# Minibinder replacements against a DUF1844 domain-containing protein

The target is a bacterial DUF1844 domain-containing protein.

Target sequence: MSDKTDPAMLPEVTFSTFVLSLASSALVHLGEVPNPETGSVACNEVLARNAIDVLTMLDDKTRNGLTPEESKLIRDVLYELRMKFVARS

Starting binder sequence: MSLEELIPLIIFMTGFFLALKIGKKIVEENEDDEGLSPLAKRLKKMYKEHKKNADKYKKYLKKEVEKELKK

Co-folded model of the target and the binder:
């Protein structure tokens, strides 16, 4: 084992931060927030659906491996994103 | 860091910084959690937890990208 690096150089990657990162991408593609690169608001149904599908697959594959808090997070996120998708599609 | 390692890091960090931007906007537009959806509350919390270190993360990522581009 060599030298330990400073763990504060990058954020800790947790299930929660990964889910919230994907949810944020979905929000951009749903037109809920401006795209930070262009500054414009646009709905891309294909990319929004893709982000929701990734989260759905994670929810399915991790059903028995999550803490109660993590399970509530991903289910709450999916509910909200799906509602926004239906409202905008 | 190799290109193979850098690509997934960039993908994750792009979403991470996007989440922080959204959380920052929520904090700026709302004095408390009244009426916020569960997703909005989590993004607000995520921003508050990471805002102090965000510049450090950006600097580290920029350094690794620049190092790879110089090859």
């Amino acid at each position: 084992m060599s030298d330990k690096t400073d763990p504060a150089m990058l954020p800790e990657v947790t299930f929660s931060t990964f889910v919230l990162s994907l949810a944020s991408s979905a929000l951009v593609h749903l037109g809920e927030v401006p795209n930070p690169e262009t500054g414009s608001v646009a709905c891309n149904e294909v990319l929004a659906r893709n982000a929701i599908d990734v989260l759905t697959m994670l929810d399915d594959k991790t059903r028995n491996g999550l803490t109660p808090e993590e399970s509530k997070l991903i289910r709450d996120v999916l509910y909200e994103l799906r509602m926004k998708f239906v409202a905008r599609s | 860091m190799s290109l193979e390692e850098l690509i997934p890091l960039i993908i994750f960090m792009t979403g991470f910084f996007l989440a922080l931007k959204i959380g920052k906007k929520i904090v700026e537009e709302n004095e408390d959690d009244e009426g916020l959806s569960p997703l909005a509350k989590r993004l607000k919390k995520m921003y508050k937890e990471h805002k102090k270190n965000a510049d450090k993360y950006k600097k580290y990522l920029k350094k690794e990208v620049e190092k790879e581009l110089k090859k």

All structures and binding outcomes here are computed predictions, with no measurements behind them.

Step 1. G15->T + L39->Y in the starting binder is predicted to impair binding strongly. Beforehand, G15 in the first helix just grazes target S21 and S24, while L39 in the second helix rests against target A23, L27 and E80. Both replacements add bulk, so crowding is plausible, but the variant has no reliable bound model to show it. The starting sequence remains the working design.

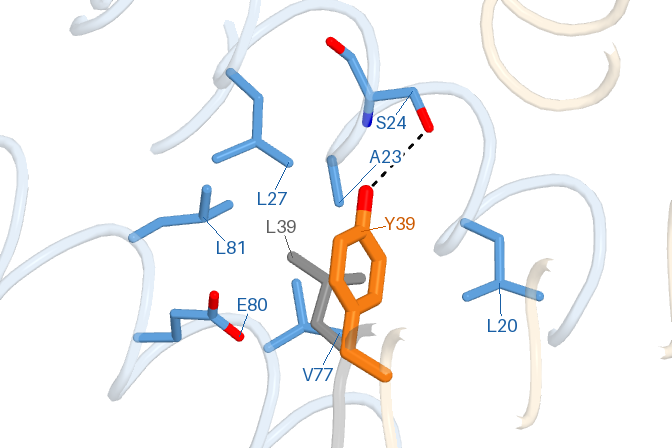
Binder L39->Y near target A23, L27 and E80, with the old side chain in gray, the new one in orange and target residues in blue. Each close-up shows one of several predicted models, with close polar atoms joined by dashes; the text counts only contacts that most of the models share.

Step 2. F12->L + L18->V + H50->D is predicted to be deleterious. In the working design, F12 lies against target V13 and F18, L18 meets target S24, V28 and P36, and H50 only brushes the target. Shrinking two hydrophobic side chains may loosen the fit, although the variant's placement is too uncertain to read new contacts.

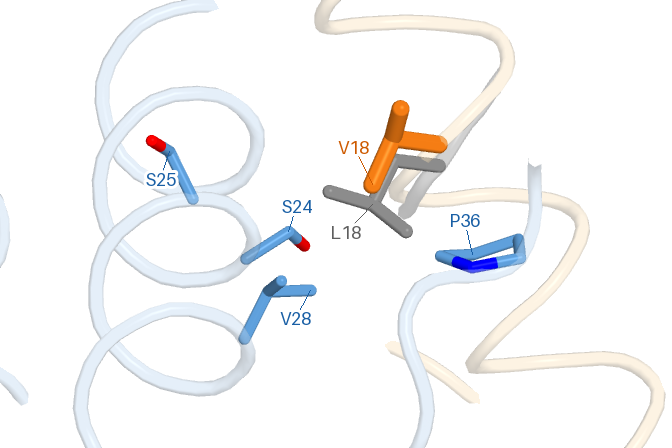
Binder L18->V beside target S24, S25, V28 and P36.

Step 3. F12->L + M46->Y + Y60->D is predicted to impair binding. Three largely nonpolar contacts are at stake: binder F12 with target V13 and F18, binder M46 with target T17 and L20, and binder Y60 with target M9 and L10. A charged aspartate seems poorly suited to that last pair, but no dependable pose emerges and no single replacement can be blamed.

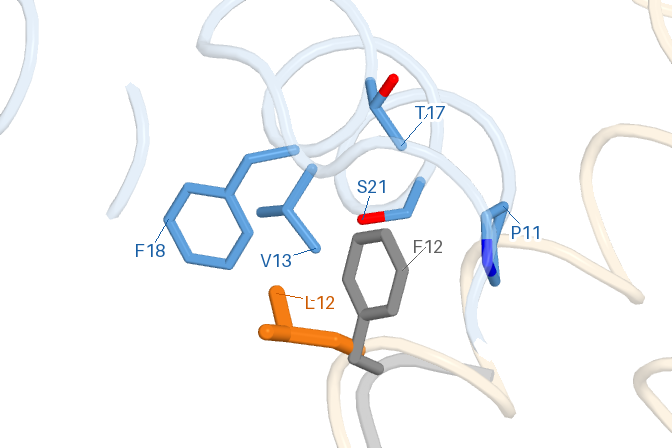
Binder F12->L among target P11, V13, F18 and S21.

Step 4. For L18->F + A19->L, the predicted effect is deleterious. Binder F18 keeps the leucine's partners and adds target S25, and binder L19 settles against target L20 and S21, where alanine made little contact. Despite further gains, including a salt bridge from binder K21 to target E37, binder F12 loses target F18, binder P38 loses target D76, and the binder F16 backbone loses its hydrogen bond to target S21. The added bulk may disturb the fit elsewhere.

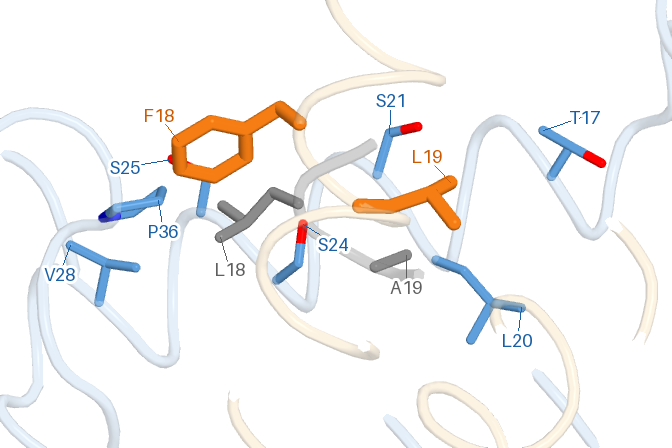
Binder L18->F + A19->L facing target L20, S21, S24, S25, V28 and P36.

Step 5. Y57->L alone is predicted to impair binding. The binder's tyrosine spans M9, L10 and P11 in a target loop, whereas the leucine variant cannot be placed with confidence. Since leucine is also hydrophobic, the position probably benefits from the breadth or reach of the tyrosine ring.

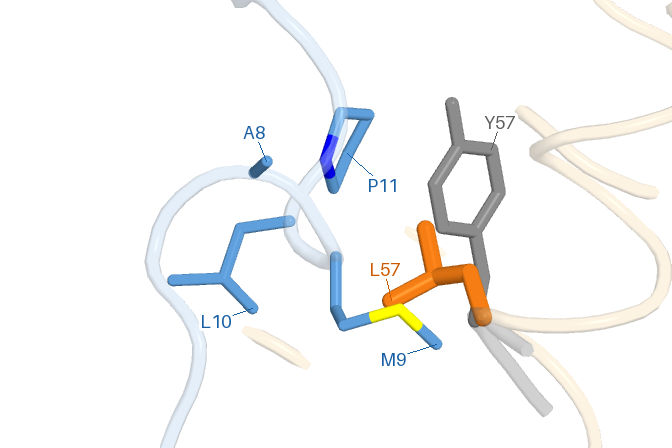
Binder Y57->L alongside target A8, M9, L10 and P11.

Step 6. L18->N + A19->Q + S37->R is predicted to be strongly deleterious. It exchanges the leucine facing target V28 and P36 for a polar amide, enlarges the alanine near target L20 and S24, and removes the serine that hydrogen-bonds to target E80. Any of these could be costly, and there is no trustworthy model of the new contacts.

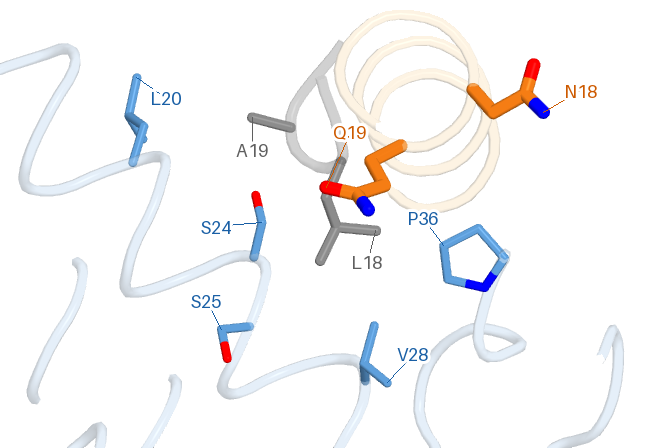
Binder L18->N + A19->Q, overlaid on the earlier design's pose, near target L20, S24, V28 and P36.

Step 7. F16->Y + L18->I is predicted to improve binding, and both replacements enter the working design. Like their predecessors, Y16 packs against target P11 with a backbone hydrogen bond to target S21, and I18 covers target S24, V28 and P36. Elsewhere, binder F12 gains packing and a backbone hydrogen bond with target S21, binder K56 bonds to the target P7 backbone, and binder K21 leaves target P36. These conservative changes may seat the first helix better, though neither is isolated.

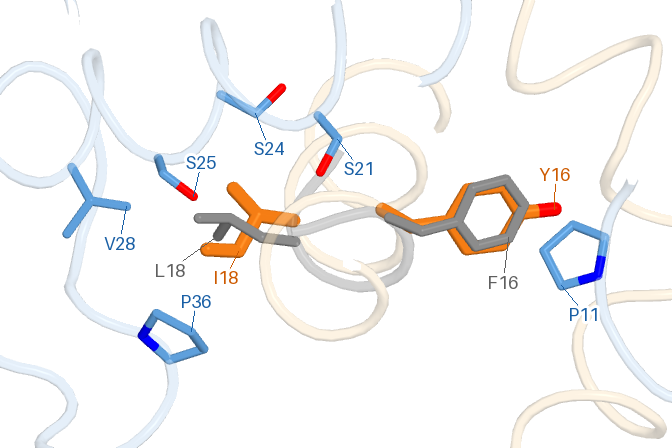
Binder F16->Y + L18->I with target P11, S21, S24, V28 and P36.

Step 8. R42->Y is predicted to be beneficial and is carried forward. The arginine lies against target L20, L73 and D76 and forms a salt bridge with D76. Tyrosine keeps all three partners and hydrogen-bonds to D76 instead, while binder K56 loses its bond to target P7. The ring probably suits the two leucines better than a charged side chain does, with the hydroxyl still serving the aspartate.

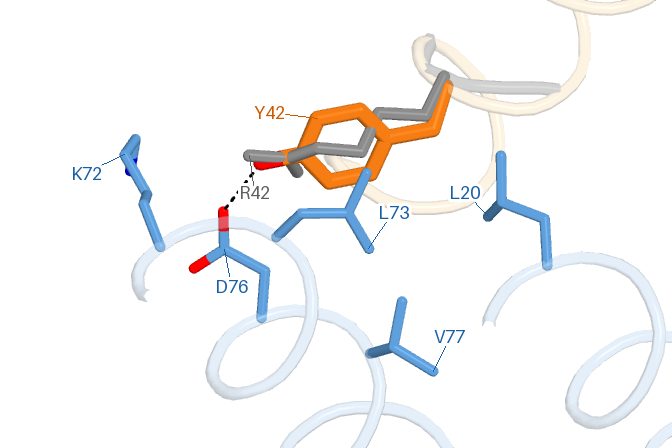
Binder R42->Y among target L20, L73 and D76.

Step 9. With Y16->H + Y42->L, binding is predicted to be severely impaired. Histidine offers target P11 a smaller, more polar ring, and leucine lacks the hydroxyl that bonds to target D76. Either change could matter, but the variant yields no reliable pose. The working design keeps both tyrosines.

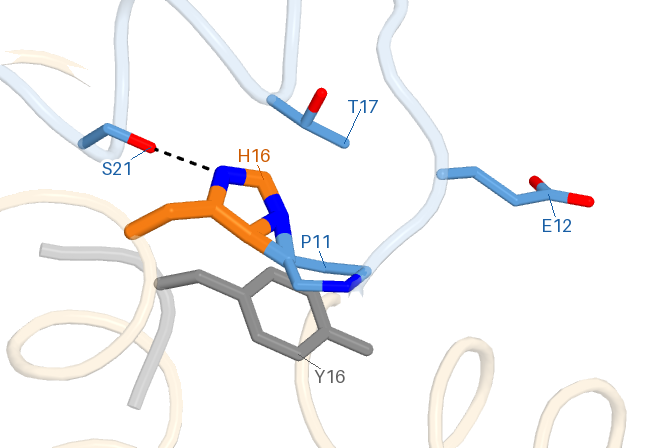
Binder Y16->H near target P11, E12, T17 and S21.

Step 10. Y16->K + P38->E + Y57->R is predicted to be highly deleterious. The two tyrosines that cover the target's nonpolar M9 to P11 stretch become positively charged, and the proline touching target D76 becomes an acid. Lost ring packing and charge repulsion are reasonable suspects, though the new contacts cannot be established.

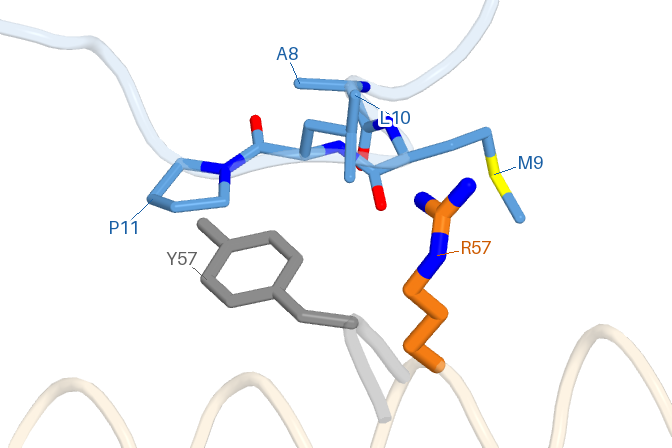
Binder Y57->R, overlaid on the earlier design's pose, beside target A8 to P11.

Step 11. L39->V + Y57->R is predicted to impair binding greatly. Binder V39 retains target E80 but trades target L27 for V77, and binder R57 merely skims target A8, abandoning the tyrosine's hold on M9, L10 and P11. The binder shifts, gaining hydrogen bonds to target E12 while its L9 and K56 lose their loop contacts. Together with step 5, this suggests that Y57 helps anchor the target loop, although the valine may share the blame.

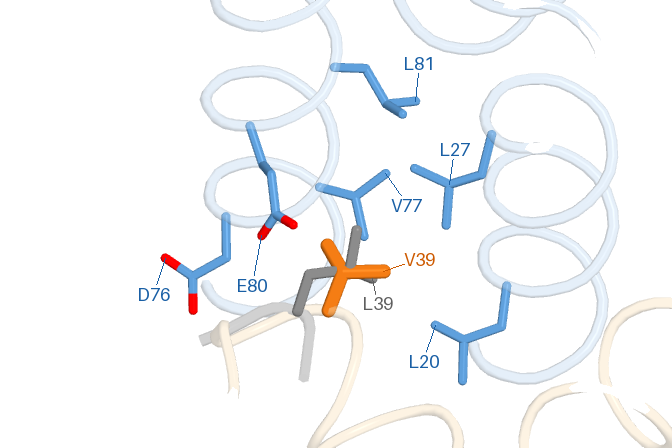
Binder L39->V among target L27, V77 and E80.

Step 12. For L39->Y + K56->G, the prediction is strongly deleterious. Binder Y39 keeps target L27 and E80, adds packing with target L20, A23 and V77, and hydrogen-bonds to target A23 and S24, but its backbone bond to E80 is gone. Binder G56 gives up the lysine's bond to target A8 and most of its contact with M9. These losses, or glycine's tendency to destabilize a helix, may outweigh the new contacts.

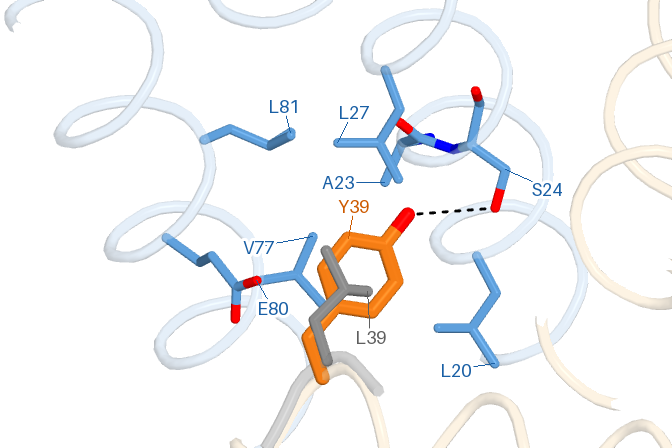
Binder L39->Y with target L20, A23, S24, L27, V77 and E80.

Step 13. P38->L + L39->A + Y60->F is predicted to impair binding sharply. Binder L38 still touches target D76 and adds a backbone bond to target E80, and binder F60 keeps target M9 and L10 while reaching T5. Binder A39 retains its backbone bond to E80 but loses the leucine's packing against target L27 and E80. That gap is a plausible cause, though it is not tested separately.

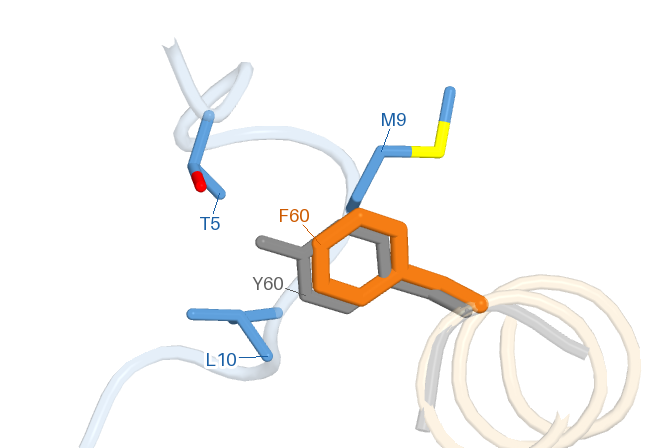
Binder Y60->F beside target T5, M9 and L10.

Step 14. S37->D + K62->L is predicted to be deleterious. The serine hydrogen-bonds to target E80, whereas aspartate brings a negative charge close to that acid. Binder D37 gains a salt bridge with target K84 and some new packing appears, but binder L39 loses its backbone bond to E80 and binder F12 its packing against target S21. Repulsion is a likely contributor, since binder position 62 has no stable target contact in either form.

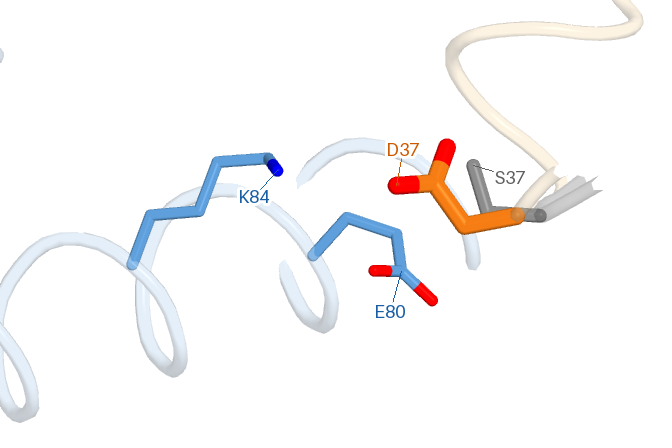
Binder S37->D next to target E80 and K84.

Step 15. Y16->L by itself is predicted to impair binding. Leucine preserves both the contact with target P11 and the backbone bond to target S21, so the local contacts do not explain the result. Farther away, binder K56 lets go of target A8 and M9. A large ring against P11 may help position that loop for the binder's second helix.

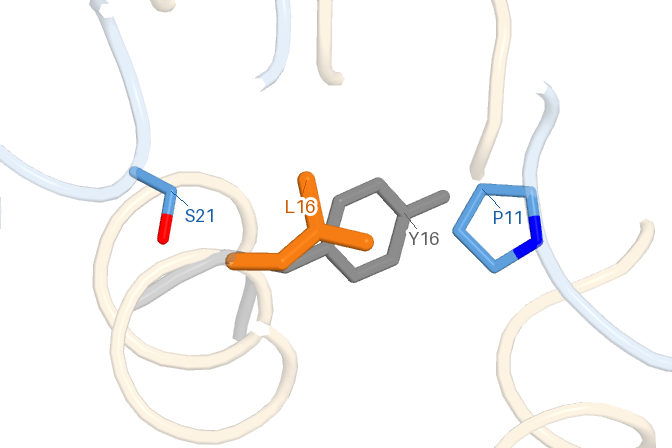
Binder Y16->L with target P11 and S21.

Step 16. L36->G + L43->M + K56->R is predicted to improve binding, and the working design takes all three. Binder M43 reaches target A23, S24 and L27 in place of the leucine's L20. Binder R56 keeps the lysine's contacts with target A8 and M9 and adds packing against P7. Binder position 36 has no lasting contact before or after, while the binder G15 backbone gains a hydrogen bond to target S24. Longer side chains may fit this surface better, but the credit cannot be divided.

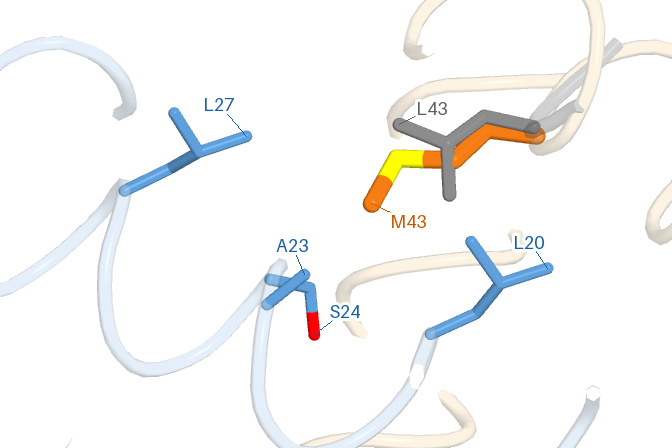
Binder L43->M facing target L20, A23, S24 and L27.

The best design overall carries F16->Y + L18->I + L36->G + R42->Y + L43->M + K56->R. Its interface is modelled with confidence, and it is predicted to bind far better than the start.

Final binder sequence: MSLEELIPLIIFMTGYFIALKIGKKIVEENEDDEGGSPLAKYMKKMYKEHKKNADRYKKYLKKEVEKELKK

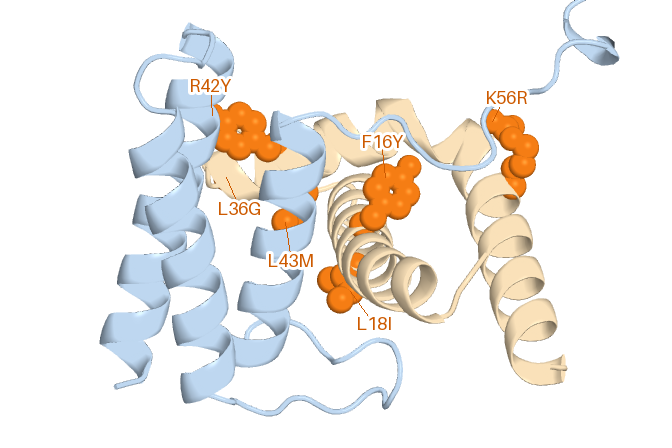
The whole final complex, with the target in pale blue, the binder in pale orange and side chains that differ from the start as orange spheres.

The predictions favor a binder that covers the target's P7 to P11 loop with aromatic side chains, here Y16, Y57 and Y60, supported by a long side chain at 56 that bonds to the target A8 backbone. The evidence is clearest at binder 16 and 57, where leucine alone falls short of tyrosine.

Against the target's helices, they favor binder Y42, which combines packing on target L20 and L73 with a hydrogen bond to D76. Less certainly, because the replacements come in combination, they favor hydrophobic binder residues F12, I18, L39 and M43, small residues at binder 15 and 19 whose backbones bond to target S24, and a neutral hydrogen-bond donor at binder 37 facing target E80.

The predictions argue against charges in place of the loop-facing rings, acids beside target D76 or E80, extra bulk at binder 15, 18 and 19, and either shrinking or enlarging binder L39. They tend to favor new contacts that leave the existing anchors in place.